# Design review: a nanobody against a bacterial ABM domain-containing protein

The starting design is a nanobody (VHH) that lays its CDR3 across the helices and sheet of a bacterial ABM domain-containing protein, while CDR1 and CDR2 meet a strand alongside.

Target: MFLVIWKFEINEKLQKEFEELYGQNGKWVKLFKNDNSYIKTELIKDISQPNIYVTIDHWKSKSIYEKFLKESKVQFEIIDQEGEGLTKSEIKIGWFETLENI

Starting design: QVQLVESGGGLVQPGGSLRLSCAASGFTFSNRDMGWFRQDPGKEREFVAALEANNGNTAYADSVKGRFTISRDNAKNTLYLQMNNPKPEDTAVYYCARYLKYATTFEEEFFSYWGQGTQVTVSS

This is the structural model for those sequences.
Amino acid sequence: MFLVIWKFEINEKLQKEFEELYGQNGKWVKLFKNDNSYIKTELIKDISQPNIYVTIDHWKSKSIYEKFLKESKVQFEIIDQEGEGLTKSEIKIGWFETLENI
Amino acid sequence: QVQLVESGGGLVQPGGSLRLSCAASGFTFSNRDMGWFRQDPGKEREFVAALEANNGNTAYADSVKGRFTISRDNAKNTLYLQMNNPKPEDTAVYYCARYLKYATTFEEEFFSYWGQGTQVTVSS
């Protein structure tokens, strides 16, 4: 399982718009659902820092995710531009693979 | 609108130095991974260097490692390429580029926007 994790500090006046775009019914999830390798997105909020959010995107494999990115680059840029003003900062936490049962 | 404007190109002697600049506007520059590529007309583009936004991690093409340095000034919304000890084979149009936010590597296939370029000519 391949995970993409991002951290966002949002513009607090635009919290509703951010949650709509990045949430389960938002344009990001709708785009990702076009590929069978997409599993789910978790949008989570820091309890002690109310303007801090994390997304955890779950994919079956890194190689299939990369292929999807290359094929969907235009759609990624359209959605990314729509969200430009919603955040003060965006930090790539990283790309992760789940470990086998240890 | 996303705009990237390269400058600082020109004629340079082998073994000299040149610094390219890229003025960025229309997006939050400090959030984005950025890079440089180069190309002559009718040839495939060539990755030169990349810089990760948050961690400052860099990547370089083998042909420029140890000679070129990528850097940024977030206060000026400007990306730089310091070109030391240029060679005739470094002659090209140099482009500043922004990576797709969700890119997993600094491959040139993940560039999403780029400027009009600036010509660098290394004379003999």
């Amino acid at each position: 399982m391949f995970l993409v994790i991002w951290k966002f500090e949002i513009n607090e006046k635009l919290q509703k718009e951010f949650e709509e775009l990045y949430g389960q019914n938002g344009k990001w999830v709708k785009l990702f659902k076009n590929d069978n390798s997409y599993i789910k997105t978790e949008l989570i909020k820091d309890i002690s820092q109310p303007n801090i959010y994390v997304t955890i995107d779950h994919w079956k494999s890194k190689s299939i995710y990369e292929k999807f990115l290359k094929e969907s680059k235009v759609q990624f840029e359209i959605i990314d531009q729509e969200g430009e003003g919603l955040t003060k900062s965006e930090i790539k936490i990283g790309w992760f693979e789940t470990l086998e049962n240890i | 609108q996303v705009q990237l404007v390269e400058s600082g190109g020109g004629l340079v002697q082998p073994g000299g130095s040149l610094r390219l600049s890229c003025a960025a506007s229309g997006f939050t520059f400090s959030n984005r991974d950025m890079g440089w590529f180069r190309q002559d007309p009718g040839k495939e583009r060539e990755f030169v260097a990349a810089l990760e936004a948050n961690n400052g991690n860099t990547a370089y093409a083998d042909s420029v490692k140890g000679r070129f340095t990528i850097s940024r000034d977030n206060a000026k919304n400007t990306l730089y390429l310091q070109m030391n000890n240029p060679k005739p084979e470094d002659t090209a149009v140099y482009y500043c580029a922004r990576y797709l936010k969700y890119a997993t590597t600094f491959e040139e296939e993940f560039f999403s926007y780029w400027g009009q370029g600036t010509q660098v000519t290394v004379s003999s």

Residues are numbered sequentially along each chain, with no antibody scheme. The binder's Leu100, Tyr102 and Phe110 cover a hydrophobic surface that includes target Trp6, Trp28, Leu69 and Phe76. Charges surround it. Binder Arg32, Arg98 and Lys101 face the target's acidic Glu77, Asp80 and Glu90, while acidic binder residues pair with target Lys70 and Lys92.

All structures and outcomes here are computed predictions, unconfirmed by experiment. Each round edits the working design, meaning the best so far, and is compared with it.

Round 1. E52W/T104R scores below the starting design and is dropped. Binder Glu52 forms a salt bridge with target Lys92, whereas tryptophan finds no stable partner. Binder Thr104 fits against target Tyr65, Glu66 and Trp95 and hydrogen-bonds to Glu66, but arginine keeps only the Trp95 contact. A new backbone hydrogen bond from binder Ala103 to target Lys92 apparently does not compensate. Either edit could be responsible.

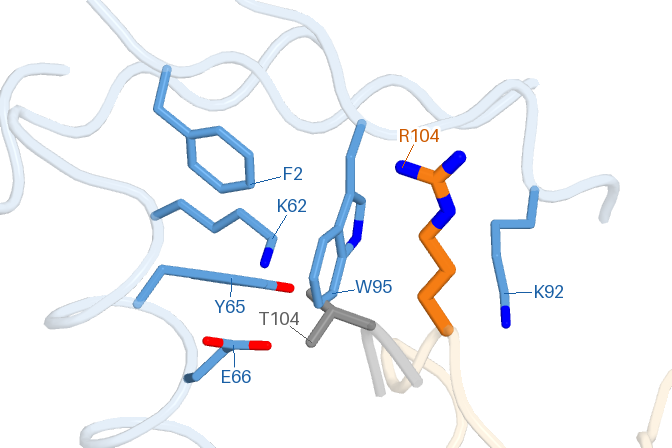
T104R beside target Tyr65, Glu66 and Trp95, with the old side chain in gray, the new one in orange and target residues in blue. Here and below, any dashes link polar atoms that lie close in one sampled model; the discussion ignores those that don't recur across predictions.

Round 2. R32I is predicted to bind more weakly, so Arg32 stays. This CDR1 arginine pairs with target Asp80, while isoleucine, shorter and uncharged, makes no lasting contact. The salt bridge between binder Glu52 and target Lys92 also disappears. Lost charge pairing is the likely cost.

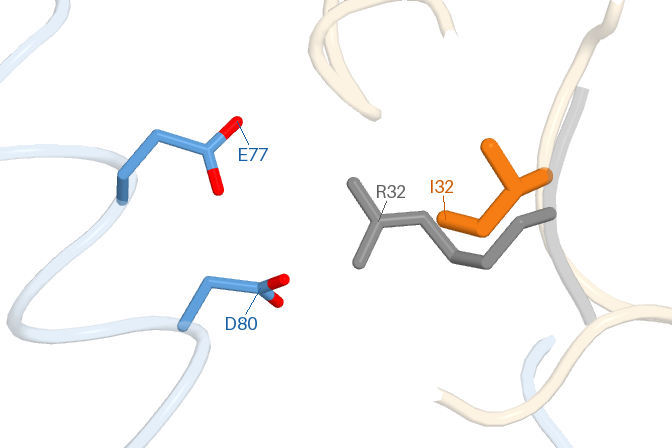
R32I with target Glu77 and Asp80.

Round 3. K101D underperforms in silico and is set aside. Binder Lys101 lies against target Trp6, hydrogen-bonds to Tyr22 and bridges Asp80 and Glu90. Aspartate keeps the Trp6 contact but puts a negative charge near both acids, which probably repel it. Elsewhere, binder Arg32 gains a salt bridge to target Glu77, and binder Glu52 loses its own to target Lys92.

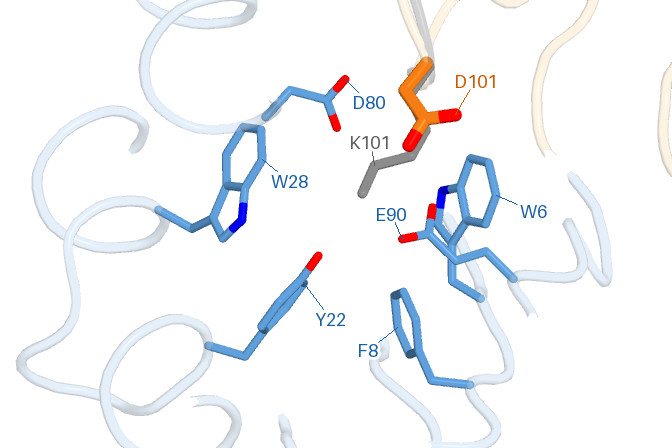
K101D among target Trp6, Tyr22, Asp80 and Glu90.

Round 4. L100M scores above the starting design and becomes the working design. Both side chains rest on the target's helical residues Leu69, Lys73 and Phe76, but methionine lacks leucine's contact with Glu77. No new partner explains the gain. A flexible, unbranched chain may simply fit this hydrophobic patch more comfortably.

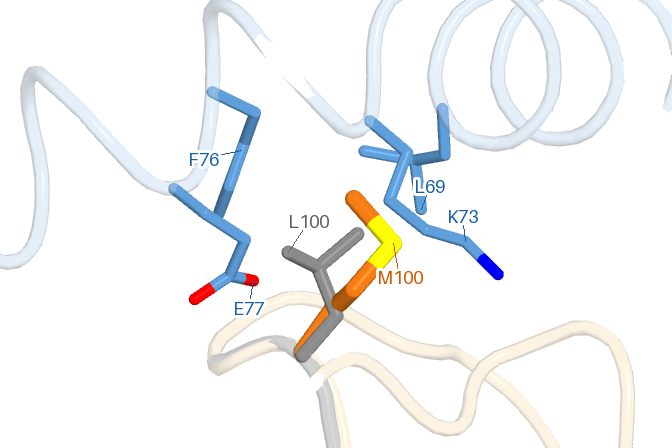
L100M with target Leu69, Lys73, Phe76 and Glu77.

Round 5. N31A/R98Y is predicted to bind far worse, and neither edit is kept. In the working design, binder Asn31 sits against target Ser89 and Glu90 and hydrogen-bonds to the Glu90 backbone, while binder Arg98 bridges target Glu77 and Asp80. The edited nanobody cannot be placed reliably on the target, so its contacts are unknown. Removing two polar anchors plausibly explains the drop, but this round cannot divide the blame.

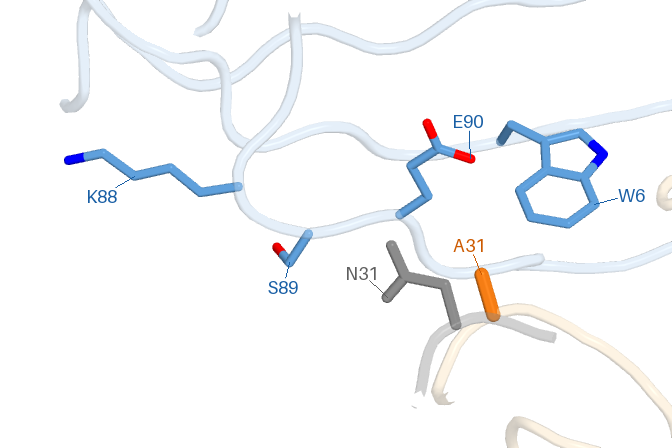
N31A with target Trp6, Lys88, Ser89 and Glu90.

Round 6. Y99L is predicted to bind more tightly and joins L100M in the working design. Neither tyrosine nor leucine at this CDR3 position contacts the target consistently. Nearby, binder Tyr102 gains a contact with target Val4, so the benefit may be indirect, through the way the loop settles.

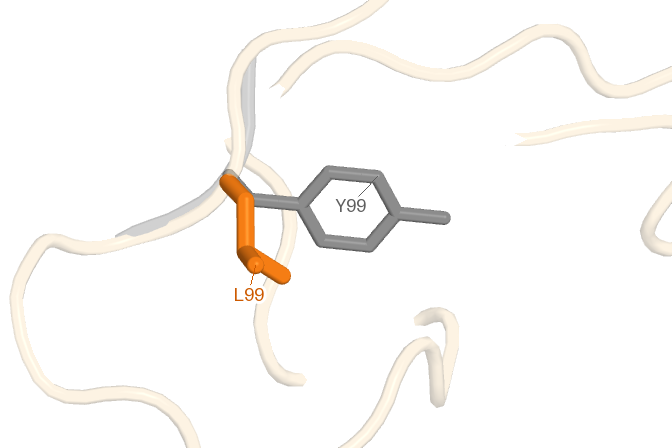
Y99L, with no target residue near enough to be drawn.

Round 7. E107F scores about level with the working design and is not adopted. Binder Glu107 gives up its salt bridge to target Lys70, and phenylalanine finds nothing to replace it. The contact between binder Tyr102 and target Val4 also lapses. This suggests that the bridge contributes little, perhaps because binder Glu109 also pairs with that lysine.

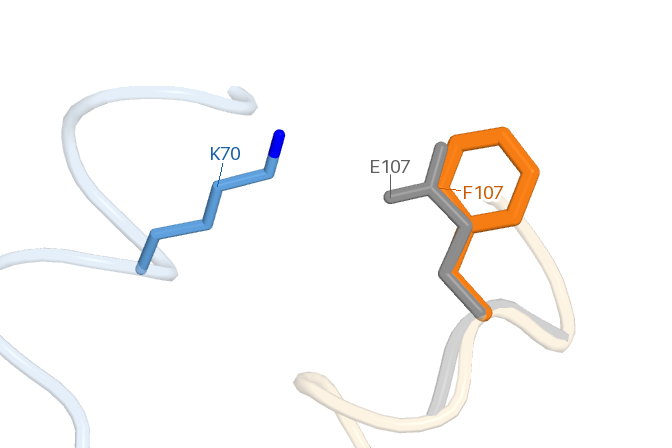
E107F beside target Lys70.

Round 8. M100D is far inferior by the score, and methionine remains. Aspartate abandons the packing against target Leu69, Lys73 and Phe76 and brings a like charge close to Glu77. Other CDR3 contacts go too, including the backbone hydrogen bond from binder Phe111 to target Lys73. A short carboxylate probably suffers twice here, being costly to take out of water and repelled by the neighboring acid.

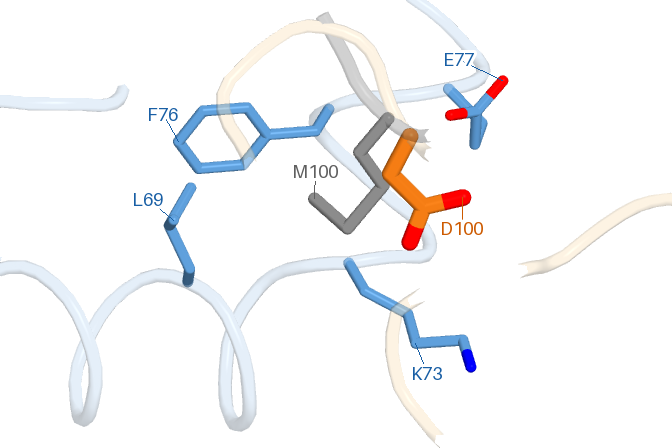
M100D with target Leu69, Lys73, Phe76 and Glu77.

Round 9. S112K scores far below the working design and is discarded. Binder Ser112 tucks against target Glu77 and hydrogen-bonds to it. Lysine bonds instead to the Glu77 backbone and to Gln81. CDR1 contacts also rearrange, with binder Thr28 losing its hydrogen bonds to target Glu84 and gaining one to the Lys88 backbone. Although a positive charge looks complementary, the long side chain may shift the nanobody from a seating that serine allows.

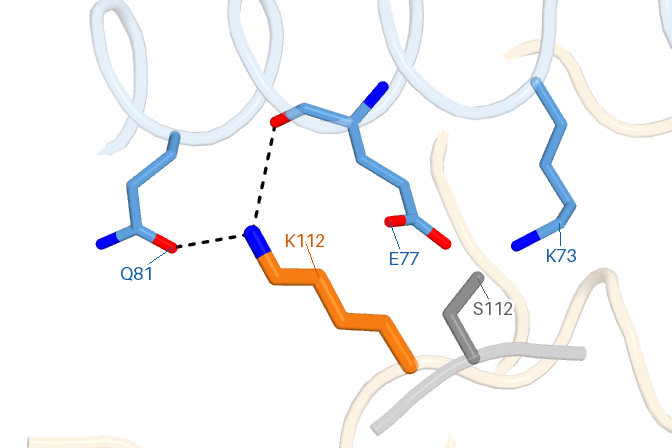
S112K near target Lys73, Glu77 and Gln81.

Round 10. With R98N/E109D, the nanobody is predicted to bind far more weakly, so the working design stands. Binder Asn98 makes neither of arginine's salt bridges to target Glu77 and Asp80. Binder Asp109 still touches target Lys70 and keeps its backbone bond to Lys73, but the shorter acid loses the Lys70 salt bridge. Hydrogen bonds from binder Asn31 and Lys101 vanish as well. Arg98 is a suspect, since it is also replaced in round 5, but neither round isolates it.

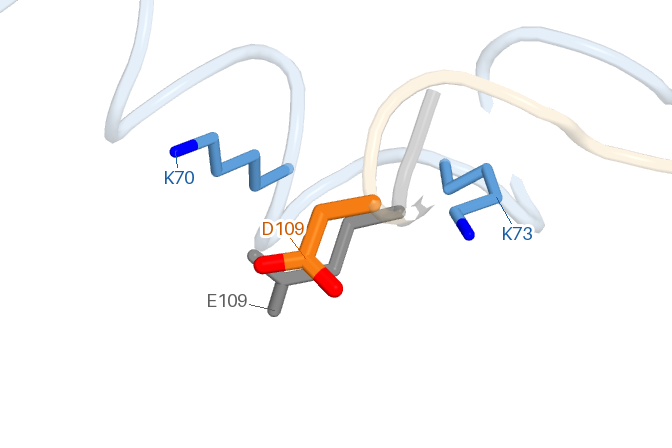
E109D with target Lys70 and Lys73.

Round 11. N54V/F111L underperforms the working design in silico and is not carried forward. In CDR2, valine preserves the contact with target Ile91 but cannot make asparagine's hydrogen bond to the Lys92 backbone. In CDR3, Leu111 retains the backbone bond to target Lys73. The missing hydrogen bond is the visible loss, though an effect of F111L on loop shape cannot be excluded.

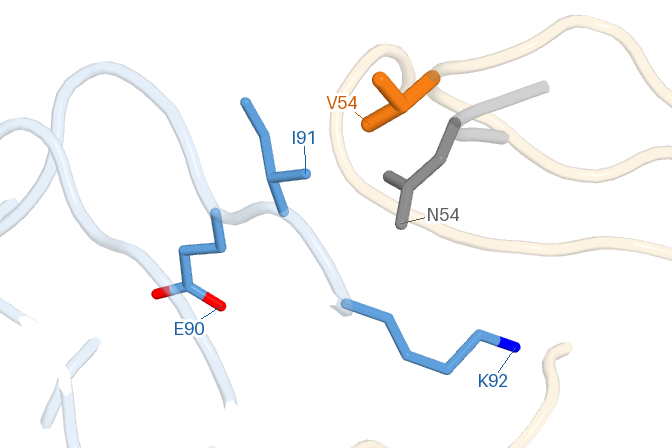
N54V beside target Glu90, Ile91 and Lys92.

Round 12. F27N/Y113K leaves the score essentially unchanged, and the pair is not kept. Binder position 27 only grazes the target around Glu84 with either side chain. Binder Tyr113 lies against target Glu77, whereas lysine merely brushes Glu77, Gln81 and Glu84. CDR1 gains some contacts and loses others. Both positions look tolerant, unless their effects cancel.

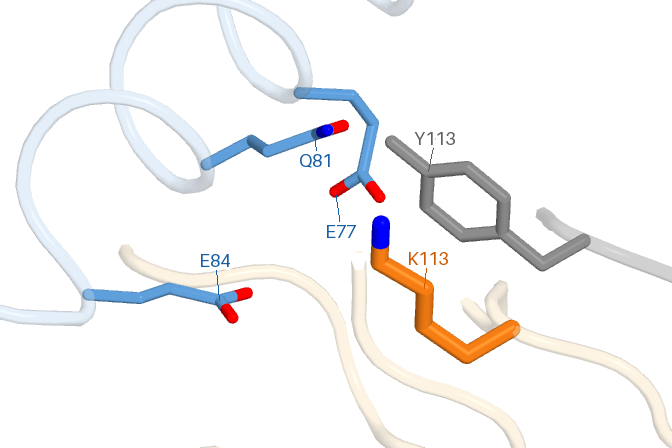
Y113K with target Glu77, Gln81 and Glu84.

Round 13. K101P is predicted to bind about as well as the working design, which retains lysine. Proline forfeits the hydrogen bond to target Tyr22 and the salt bridges to Asp80 and Glu90, and instead nestles against Trp28, Phe76 and Asp80. Binder Tyr102 also reaches target Phe32. Nonpolar packing seems to offset the lost polar contacts, which suggests that the penalty in round 3 reflects more than the absence of lysine.

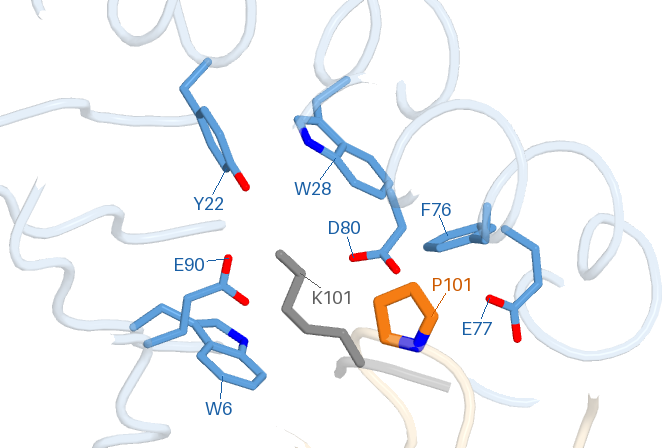
K101P among target Tyr22, Trp28, Phe76, Asp80 and Glu90.

Round 14. A103R is inferior by the score and is dropped. Binder Ala103 only skims target Leu69 and Trp95. Arginine adds a backbone hydrogen bond to Trp95 but carries its positive charge close to target Lys92, which loses its salt bridge with binder Asp33. Binder Tyr102 also loses touch with target Val4. Disturbed charge pairing around Lys92 is a reasonable explanation.

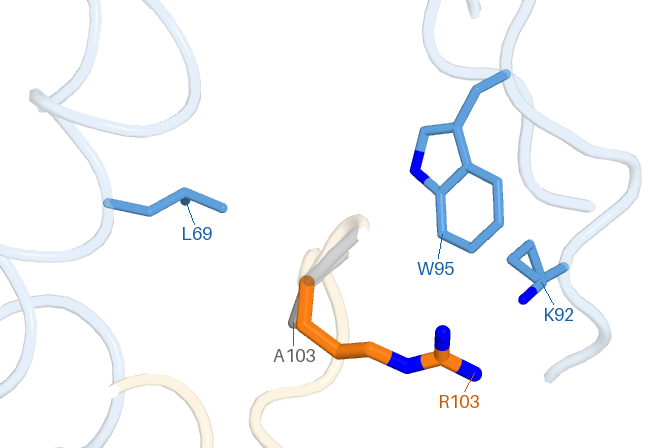
A103R with target Leu69, Lys92 and Trp95.

Round 15. R32F scores below the working design, and arginine again stays. Phenylalanine makes only glancing contact with target Asp80 and Glu84 in place of the Asp80 salt bridge, and binder Lys101 loses its hydrogen bond to target Tyr22. Aliphatic and aromatic replacements both fall short, so this acidic site seems to favor the positive charge.

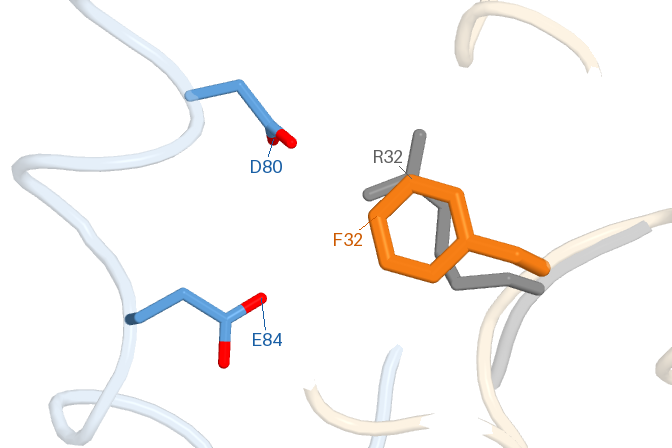
R32F near target Asp80 and Glu84.

Round 16. T105K makes no clear difference to predicted binding and is left out. Binder Thr105 hardly reaches target Glu66, while lysine forms a salt bridge with it. An ion pair at the margin of an interface often repays little more than the cost of shedding water and ordering a flexible chain, which may be the case here.

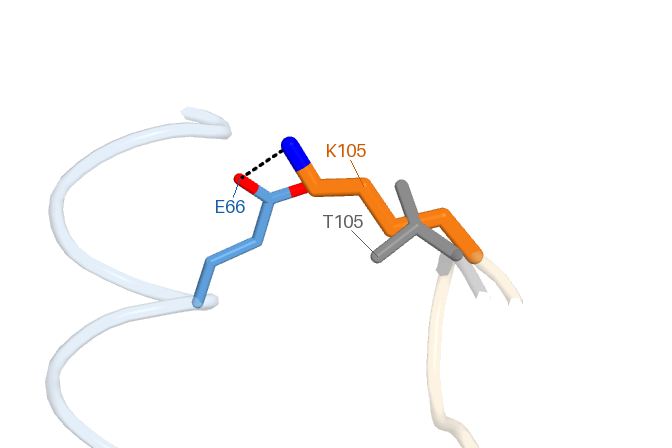
T105K beside target Glu66.

Round 17. R98Y, now on its own, is predicted to bind far worse and is rejected. Tyrosine only brushes target Asp80 and Gln81, and the salt bridges to Glu77 and Asp80 are gone. Binder Ser112 also loses its packing against target Glu77, and a new bridge from binder Arg32 to target Glu84 does not rescue the design. Replacing Arg98 is thus enough for a large loss. That could account for rounds 5 and 10, leaving the effects of N31A and E109D unresolved.

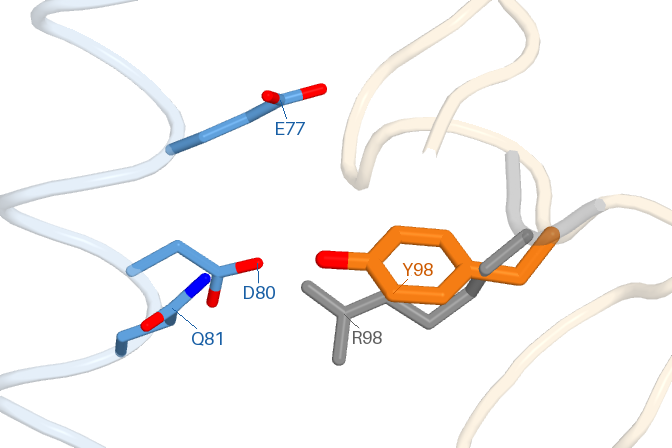
R98Y with target Glu77, Asp80 and Gln81.

Round 18. Y102F/T105G outperforms the working design in silico, and both edits are kept. Binder Phe102 retains tyrosine's contacts with target Val4, Trp6, Trp28 and Phe76, keeps the backbone bond to Tyr65, and adds a contact with Phe8. Binder Gly105 has no lasting target contact, while nearby Ala103 gains a backbone hydrogen bond to target Trp95. Removing the hydroxyl may suit this nonpolar pocket, and glycine may let the loop adjust, but the two contributions cannot be separated.

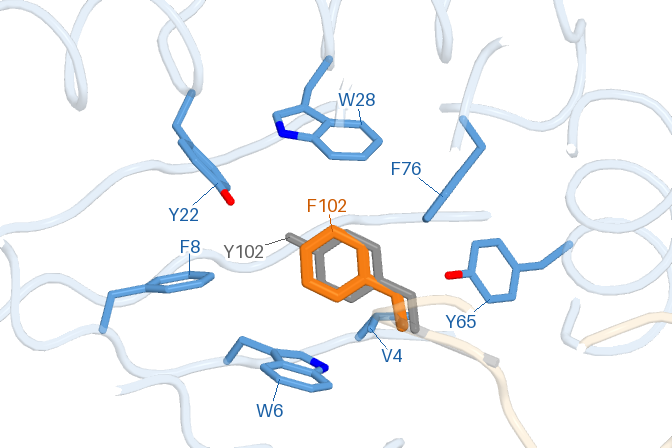
Y102F among target Val4, Trp6, Phe8, Trp28, Tyr65 and Phe76.

The best design overall carries Y99L/L100M/Y102F/T105G. It scores far above the starting design, and its interface is predicted with confidence.

Final design: QVQLVESGGGLVQPGGSLRLSCAASGFTFSNRDMGWFRQDPGKEREFVAALEANNGNTAYADSVKGRFTISRDNAKNTLYLQMNNPKPEDTAVYYCARLMKFATGFEEEFFSYWGQGTQVTVSS

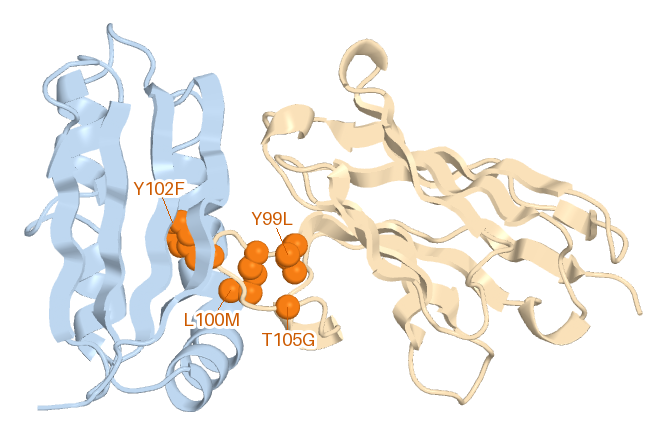
The whole final complex, with the target in pale blue, the binder in pale orange and side chains that differ from the start as orange spheres.

The predictions favor a binder with a hydrophobic CDR3 center and well-placed polar residues around it. At the center, they favor methionine at binder position 100 against target Leu69, Lys73 and Phe76, and an aromatic ring at 102 in the pocket lined by target Val4, Trp6, Phe8 and Trp28. Phenylalanine there is supported only together with glycine at 105. Leucine at 99 helps without any consistent target contact.

Around that center, the clearest preference is for binder Arg98 opposite target Glu77 and Asp80, followed by binder Arg32 opposite Asp80. Binder position 112 appears to need a small hydrogen-bonding side chain such as serine. The binder's Glu52, Asn54 and Thr104 are prudent to keep, though the evidence comes only from paired edits. Binder position 101 accepts lysine or proline, and salt bridges from 105 or 107 make little computed difference.

The predictions disfavor aspartate at binder positions 100 and 101 near the target's acids, arginine at 103 beside target Lys92, a long lysine at 112, and the uncharged replacements tried for binder Arg32 and Arg98.